The target was the SbsA Ig-like domain-containing protein from Pseudothermotoga.

Target sequence: MQQVYVLSFTTGSVASPPEIFWTSPRDSEENVALNSFLYVRFNKKISQGPNWEQIVLKTEAGQTVQIQKLISYETQLEIRPLERLKPNTVYLLTLPAGCVIEPTGATFQSTTIIKFRTEYRSGSI

Starting minibinder sequence: QEELSEEERERLARRGERTMREFDRAAREHNREVEREEDEEERERILRRFGRRFDRLMRQVRSYSRRLGVRFAHGRRIRAAQ

Predicted complex (target, then binder):
Amino acid sequence: MQQVYVLSFTTGSVASPPEIFWTSPRDSEENVALNSFLYVRFNKKISQGPNWEQIVLKTEAGQTVQIQKLISYETQLEIRPLERLKPNTVYLLTLPAGCVIEPTGATFQSTTIIKFRTEYRSGSI
Amino acid sequence: QEELSEEERERLARRGERTMREFDRAAREHNREVEREEDEEERERILRRFGRRFDRLMRQVRSYSRRLGVRFAHGRRIRAAQ
Repeated sequence: MQQVYVLSFTTGSVASPPEIFWTSPRDSEENVALNSFLYVRFNKKISQGPNWEQIVLKTEAGQTVQIQKLISYETQLEIRPLERLKPNTVYLLTLPAGCVIEPTGATFQSTTIIKFRTEYRSGSI
Repeated sequence: QEELSEEERERLARRGERTMREFDRAAREHNREVEREEDEEERERILRRFGRRFDRLMRQVRSYSRRLGVRFAHGRRIRAAQ
């Protein structure tokens, strides 16, 4: 009858999915610099998950942006556009469920789209 | 925008590199603090505190990057492909 309580005792840690706690740009951020790298930080150590290849940056119109993807500092997903972003353009960074995994095998569960708009090309200069 | 003198560019570049090193240091520091903390509510407070710090630092790095036309990563300037 009491063996249920032992279940929590037999694990060294509780498996839980990694969760995003910070991004740059933030969702709905405007005036993002054209030469920006994008950052997503998770609350625990991550590595590439089964859907890593489906991390994608697109314009709102659907044009795919060429990017380098890497994990840094154990908990950070870094997205580096290979070319400058277009001015005054809305982009969508898609982080699908399963794109990263934590050490006990739990995958990111919360498919997330981060939308942002780049700065204008200044007409005054 | 006014063009920056070579001295002004180098001064801003050093500030950007320093700020990015602070971002990198904060990233490592945050990982260690979260790893050591077992209480979930305290872990969340740590994450929120570091999130605010990352916001501040990244705004600065991006401002320097925009003015200089360069990118920063891992405490260093790197040139974007044209």

All structures and binding effects described here were model predictions, and experiments might show otherwise.

Round 1 changed methionine 58 to alanine in the binder's second helix, where the methionine had rested against target Trp22 and Tyr39. The variant was expected to be a weaker binder than the starting design, which remained the running best. It could not be placed reliably on the target. Alanine was probably too short to cover the two aromatic rings that the flexible, nonpolar methionine had reached.

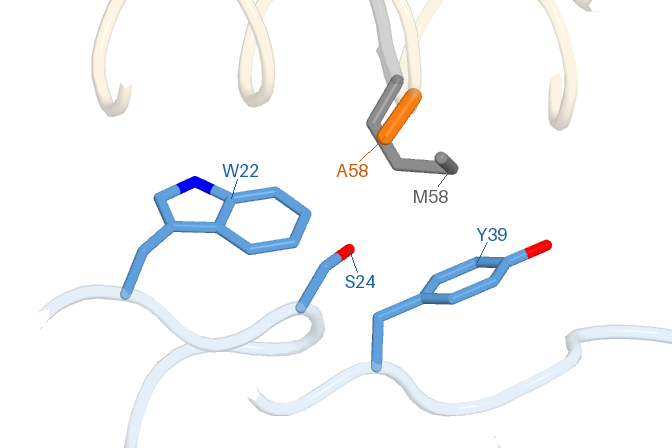
Methionine 58 to alanine, with the old side chain in gray, the new one in orange, and target Trp22, Ser24 and Tyr39 in blue. These views use one predicted model apiece and draw its polar contacts as dashes; only those that persist from model to model count as bonds in the text.

Round 2 combined aspartate 55 to methionine with arginine 66 to leucine, both in the second helix. Asp55 had hydrogen-bonded to target Trp22. Arg66 had hydrogen-bonded to the backbone of target Asn31 and lain against target Ala33 and Glu119, forming a salt bridge with the latter. The pair was about level with the running best by the score and was not kept. The binder sat differently, with Leu66 against target Phe9 and Met55 lacking a consistent partner, so the tie said little about either residue in the original arrangement.

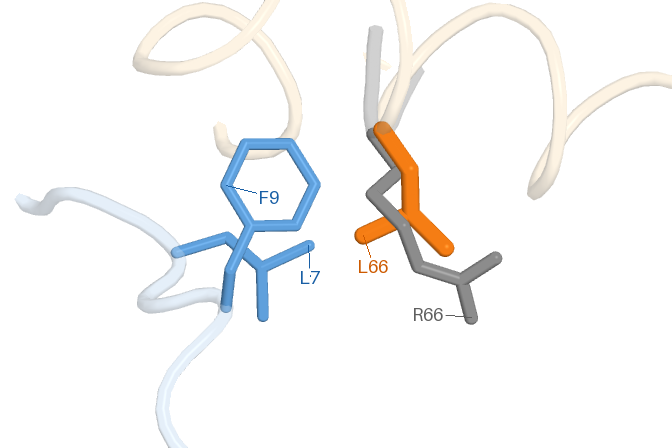
Arginine 66 to leucine near target Leu7 and Phe9, with the old binder superimposed on the new pose.

In round 3, the substitution was histidine 74 to serine, at a binder loop position that had hydrogen-bonded to target Tyr73 and Arg80. It was predicted to destabilize the complex and was dropped. No dependable binding arrangement emerged. Serine can also form hydrogen bonds, but it likely lacked the reach of the histidine ring.

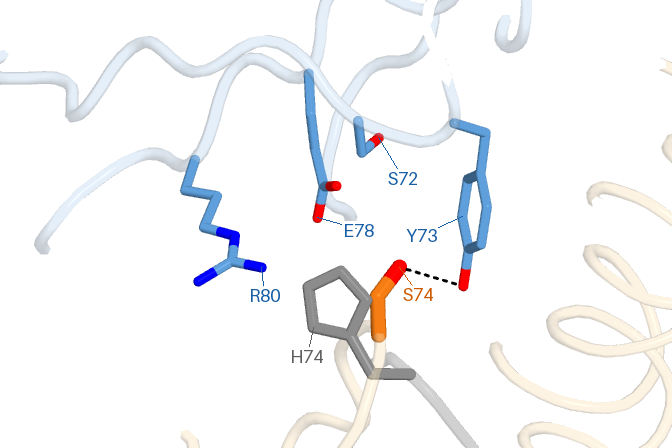
Histidine 74 to serine beside target Ser72, Tyr73, Glu78 and Arg80.

Round 4 changed arginine 66 to asparagine, replacing the side chain that had engaged target Asn31, Ala33 and Glu119. This design was inferior by the score and was set aside. Its position on the target was uncertain. A short, neutral amide could not retain the salt bridge and, unlike leucine in round 2, apparently supported no alternative arrangement.

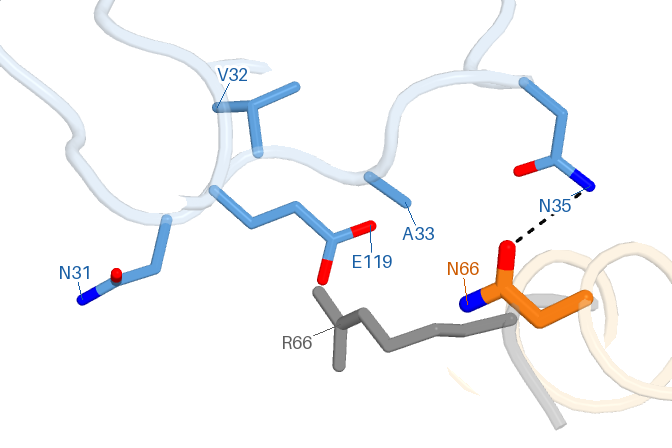
Arginine 66 to asparagine with target Asn31, Ala33, Asn35 and Glu119.

Round 5 took arginine 66 to glycine, at the same site facing target Asn31, Ala33 and Glu119. A weaker binder was expected, and Arg66 stayed. Again the complex was poorly defined. Losing the charged side chain was a plausible cause, and the flexibility of glycine may also have loosened the helix.

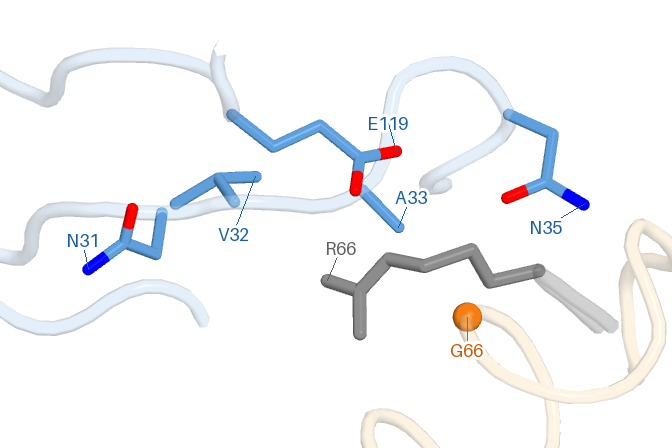
Arginine 66 to glycine with target Asn31, Ala33, Asn35 and Glu119.

Round 6 changed leucine 47 to phenylalanine in the second helix, where the leucine had packed against target Phe21 and Asn43. The substitution was predicted to stabilize the complex greatly, and this design became the running best. Phe47 kept the same partners, while binder His30 lost its hydrogen bond to target Arg41. With no new partner to explain the gain, a reasonable inference was that the broad, flat ring fitted the target's Phe21 ring and Asn43 better.

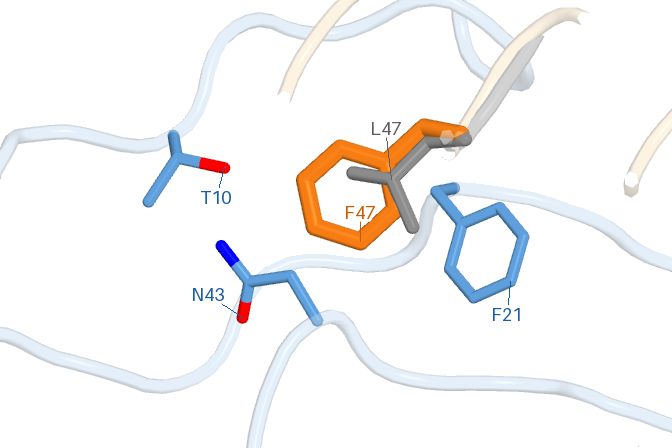
Leucine 47 to phenylalanine near target Thr10, Phe21 and Asn43.

The substitution in round 7 was glutamate 44 to glutamine, at a second-helix position with no persistent target contact. Predicted binding was essentially unchanged, and Glu44 was retained. Gln44 likewise found no partner, and binder Phe23 ceased to pack against target Tyr39. The charge at position 44 seemed to matter little.

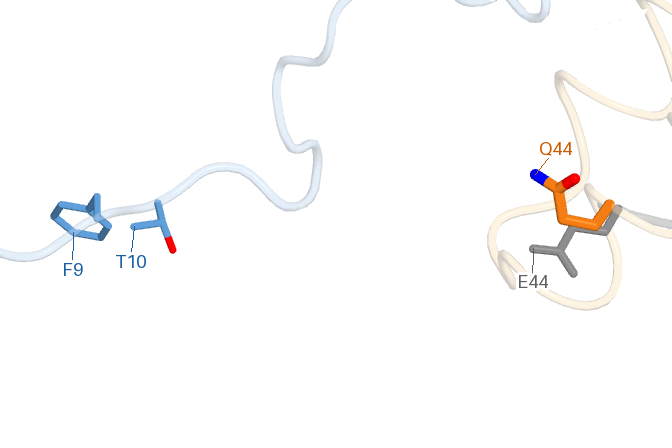
Glutamate 44 to glutamine, shown with target Phe9 and Thr10.

Round 8 changed phenylalanine 47 to isoleucine, replacing the ring that lay against target Phe21 and Asn43. The result was far inferior by the score, so Phe47 remained. The model could not settle on a complex. Because leucine, of the same size, had supported an interface, shape probably mattered as well as bulk: isoleucine branches next to the backbone, suits helices less well and offers no aromatic face.

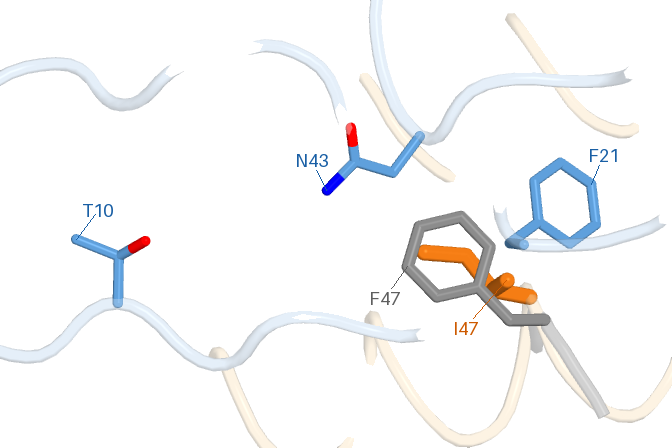
Phenylalanine 47 to isoleucine near target Thr10, Phe21 and Asn43.

Round 9 introduced phenylalanine 23 to asparagine in the first helix, where the ring had contacted target Trp22, Tyr39 and Gln76. This variant was expected to be a much weaker binder and was discarded. No trustworthy placement was obtained. A small polar amide was presumably a poor match for the aromatic surface that binder Phe23 had shared with Met58.

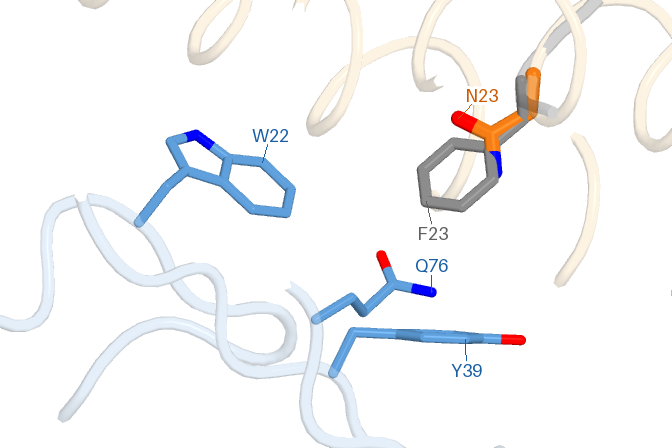
Phenylalanine 23 to asparagine beside target Trp22, Tyr39 and Gln76.

Round 10 changed arginine 71 to phenylalanine in the binder's first strand. The arginine had hydrogen-bonded to the backbone of target Asn35 and Pro81 and leaned on target Asn35 and Phe37. The new design was superior by the score and took over as the running best. Phe71 lay against target Asn35, Ser36 and Phe37, while the backbones of binder Ser65 and Val70 lost their hydrogen bonds to Asn35. Aromatic packing near Phe37 apparently outweighed the lost bonds, which may have contributed little in competition with water.

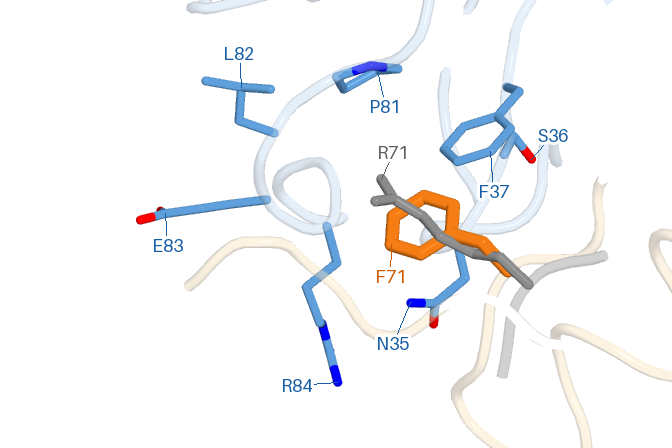
Arginine 71 to phenylalanine among target Asn35, Ser36, Phe37, Pro81 and Arg84.

Round 11 paired phenylalanine 54 to leucine, in the second helix, with alanine 81 to methionine, in the binder's C-terminal loop. Phe54 had packed against target Phe21, Trp22 and Arg41, whereas Ala81 had only grazed target Leu82. Together they were predicted to destabilize the complex severely, and neither was kept. The binder shifted position, Leu54 reached Trp22 and Arg41 but not Phe21, and Met81 made no lasting contact. Loss of the ring was the likelier cause, although the two effects were not separated.

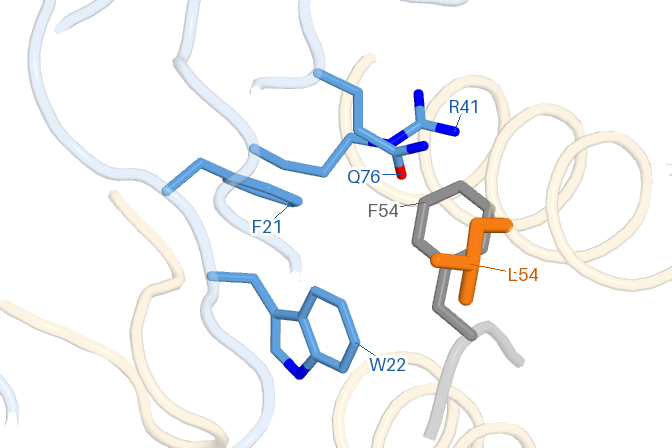
Phenylalanine 54 to leucine with target Phe21, Trp22, Arg41 and Gln76.

In round 12, alanine 27 to valine altered a first-helix residue that had sat against target Tyr73. The variant was expected to bind about as well as the running best and was not adopted. Val27 touched target Arg41 as well as Tyr73, and binder Asn31 gained packing against target Thr75. There appeared to be room for a slightly larger side chain, but the added contacts brought no evident benefit.

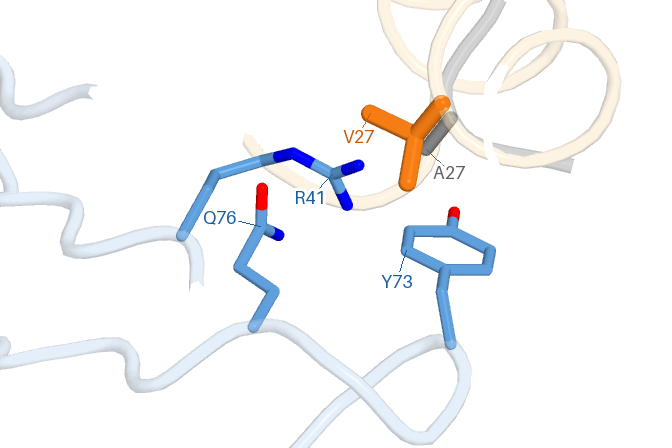
Alanine 27 to valine near target Arg41, Tyr73 and Gln76.

Round 13 combined asparagine 31 to serine, in the first helix, with aspartate 55 to tyrosine. Binder Asn31 had hydrogen-bonded to target Arg41, Thr75 and the Tyr73 backbone. Asp55 had bonded to target Trp22 and by now also formed a salt bridge with target Arg26. By the score the pair made no real difference, and the running best stood.

Ser31 preserved the hydrogen bonds, and Tyr55 traded the aspartate's polar interactions for packing against Arg26. Binder His30 gained contact with target Arg41 and binder His74 bonded to target Glu78, while binder Phe47 lost contact with target Asn43. These gains and losses may have offset one another.

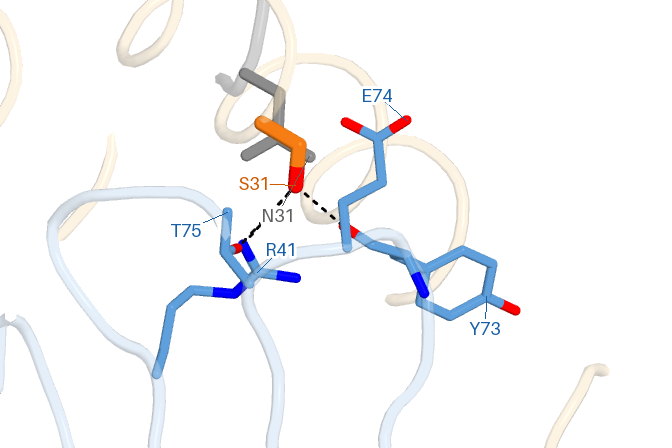
Binder asparagine 31 to serine beside target Arg41, Tyr73, Glu74 and Thr75.

Round 14 brought together histidine 30 to serine, in the first helix, and alanine 81 to arginine. His30 had rested on target Phe21, and Ala81 had made only glancing contact with target Leu82. This design was expected to be a stronger binder and became the running best.

Ser30 scarcely reached Phe21, but Arg81 packed against Leu82, and their backbones formed a hydrogen bond. The backbone of binder Ala27 also bonded to target Arg41, and binder Asn31 packed against target Thr75. The long arginine may have anchored the binder's tail, or the smaller serine may have let the helix settle, but neither substitution was tested alone.

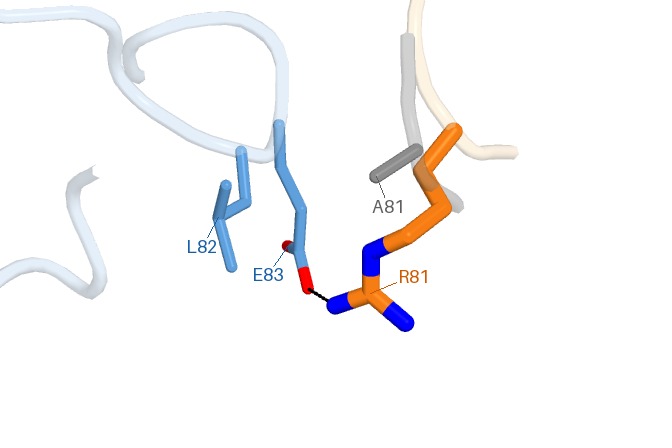
Alanine 81 to arginine next to target Leu82 and Glu83.

Round 15 changed valine 70 to tyrosine at a binder loop position that had just brushed target Asn35. The substitution was predicted to leave the stability of the complex about the same and was not carried forward. Tyr70 touched Asn35 just as lightly, suggesting that its ring found little to cover. Binder Met58 lost its packing against target Trp22, and binder Arg81 its backbone bond to target Leu82, without an apparent cost.

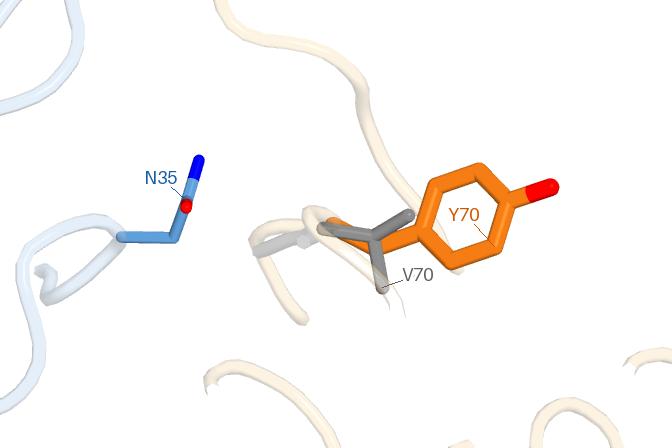
Valine 70 to tyrosine near target Asn35.

Round 16 changed aspartate 55 to asparagine, at the position linked to target Trp22 by a hydrogen bond and to target Arg26 by a salt bridge. The variant was roughly equal by the score, and Asp55 stayed. Asn55 kept the bond to Trp22 but not the salt bridge, and binder Arg81 again lost its backbone bond to target Leu82. The charge at position 55 thus seemed dispensable, consistent with rounds 2 and 13.

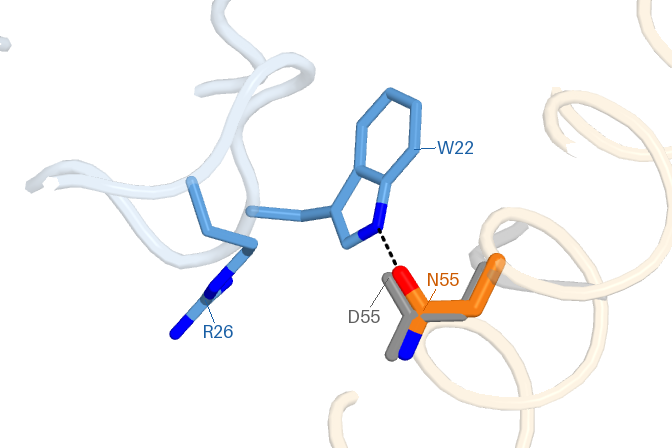
Aspartate 55 to asparagine beside target Trp22 and Arg26.

The best design overall came from round 14 and carried leucine 47 to phenylalanine, arginine 71 to phenylalanine, histidine 30 to serine and alanine 81 to arginine. It was expected to be a much stronger binder than the starting design, and its interface was modelled with confidence.

Final sequence: QEELSEEERERLARRGERTMREFDRAARESNREVEREEDEEERERIFRRFGRRFDRLMRQVRSYSRRLGVFFAHGRRIRARQ

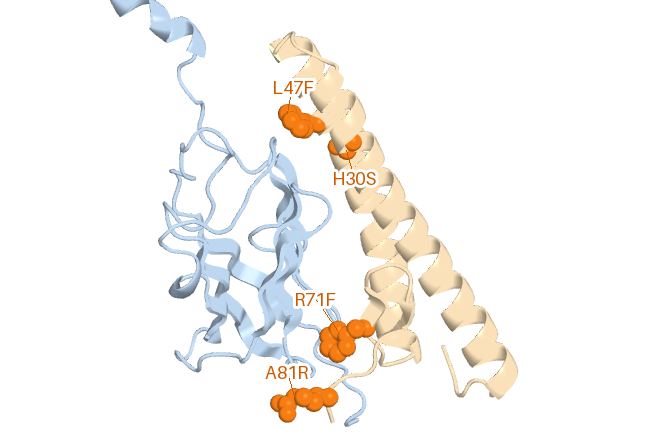
The whole final complex, with the target in pale blue, the binder in pale orange and the side chains that differ from the start as orange spheres.

The predictions favored a binder that covered the target's aromatic residues with large nonpolar side chains. Binder Phe47 and Phe54 met target Phe21, binder Phe23 and Met58 covered target Trp22 and Tyr39, and binder Phe71 lay against target Phe37. Around this core they favored polar side chains with enough reach, namely binder Arg66 toward target Glu119 and binder His74 toward target Tyr73, Glu78 and Arg80. Binder Ser30 and Arg81 were favored as a pair. Binder Asp24 and Arg62 also supplied hydrogen bonds, but their importance went untested.

The predictions argued against isoleucine at binder position 47, a small polar residue at 23, and shortening to alanine at 58, serine at 74, or asparagine or glycine at 66. Removing the ring at 54 was probably also unfavorable. The substitutions tried at binder positions 27, 31, 44, 55 and 70 were tolerated, some only in pairs, but offered no predicted gain.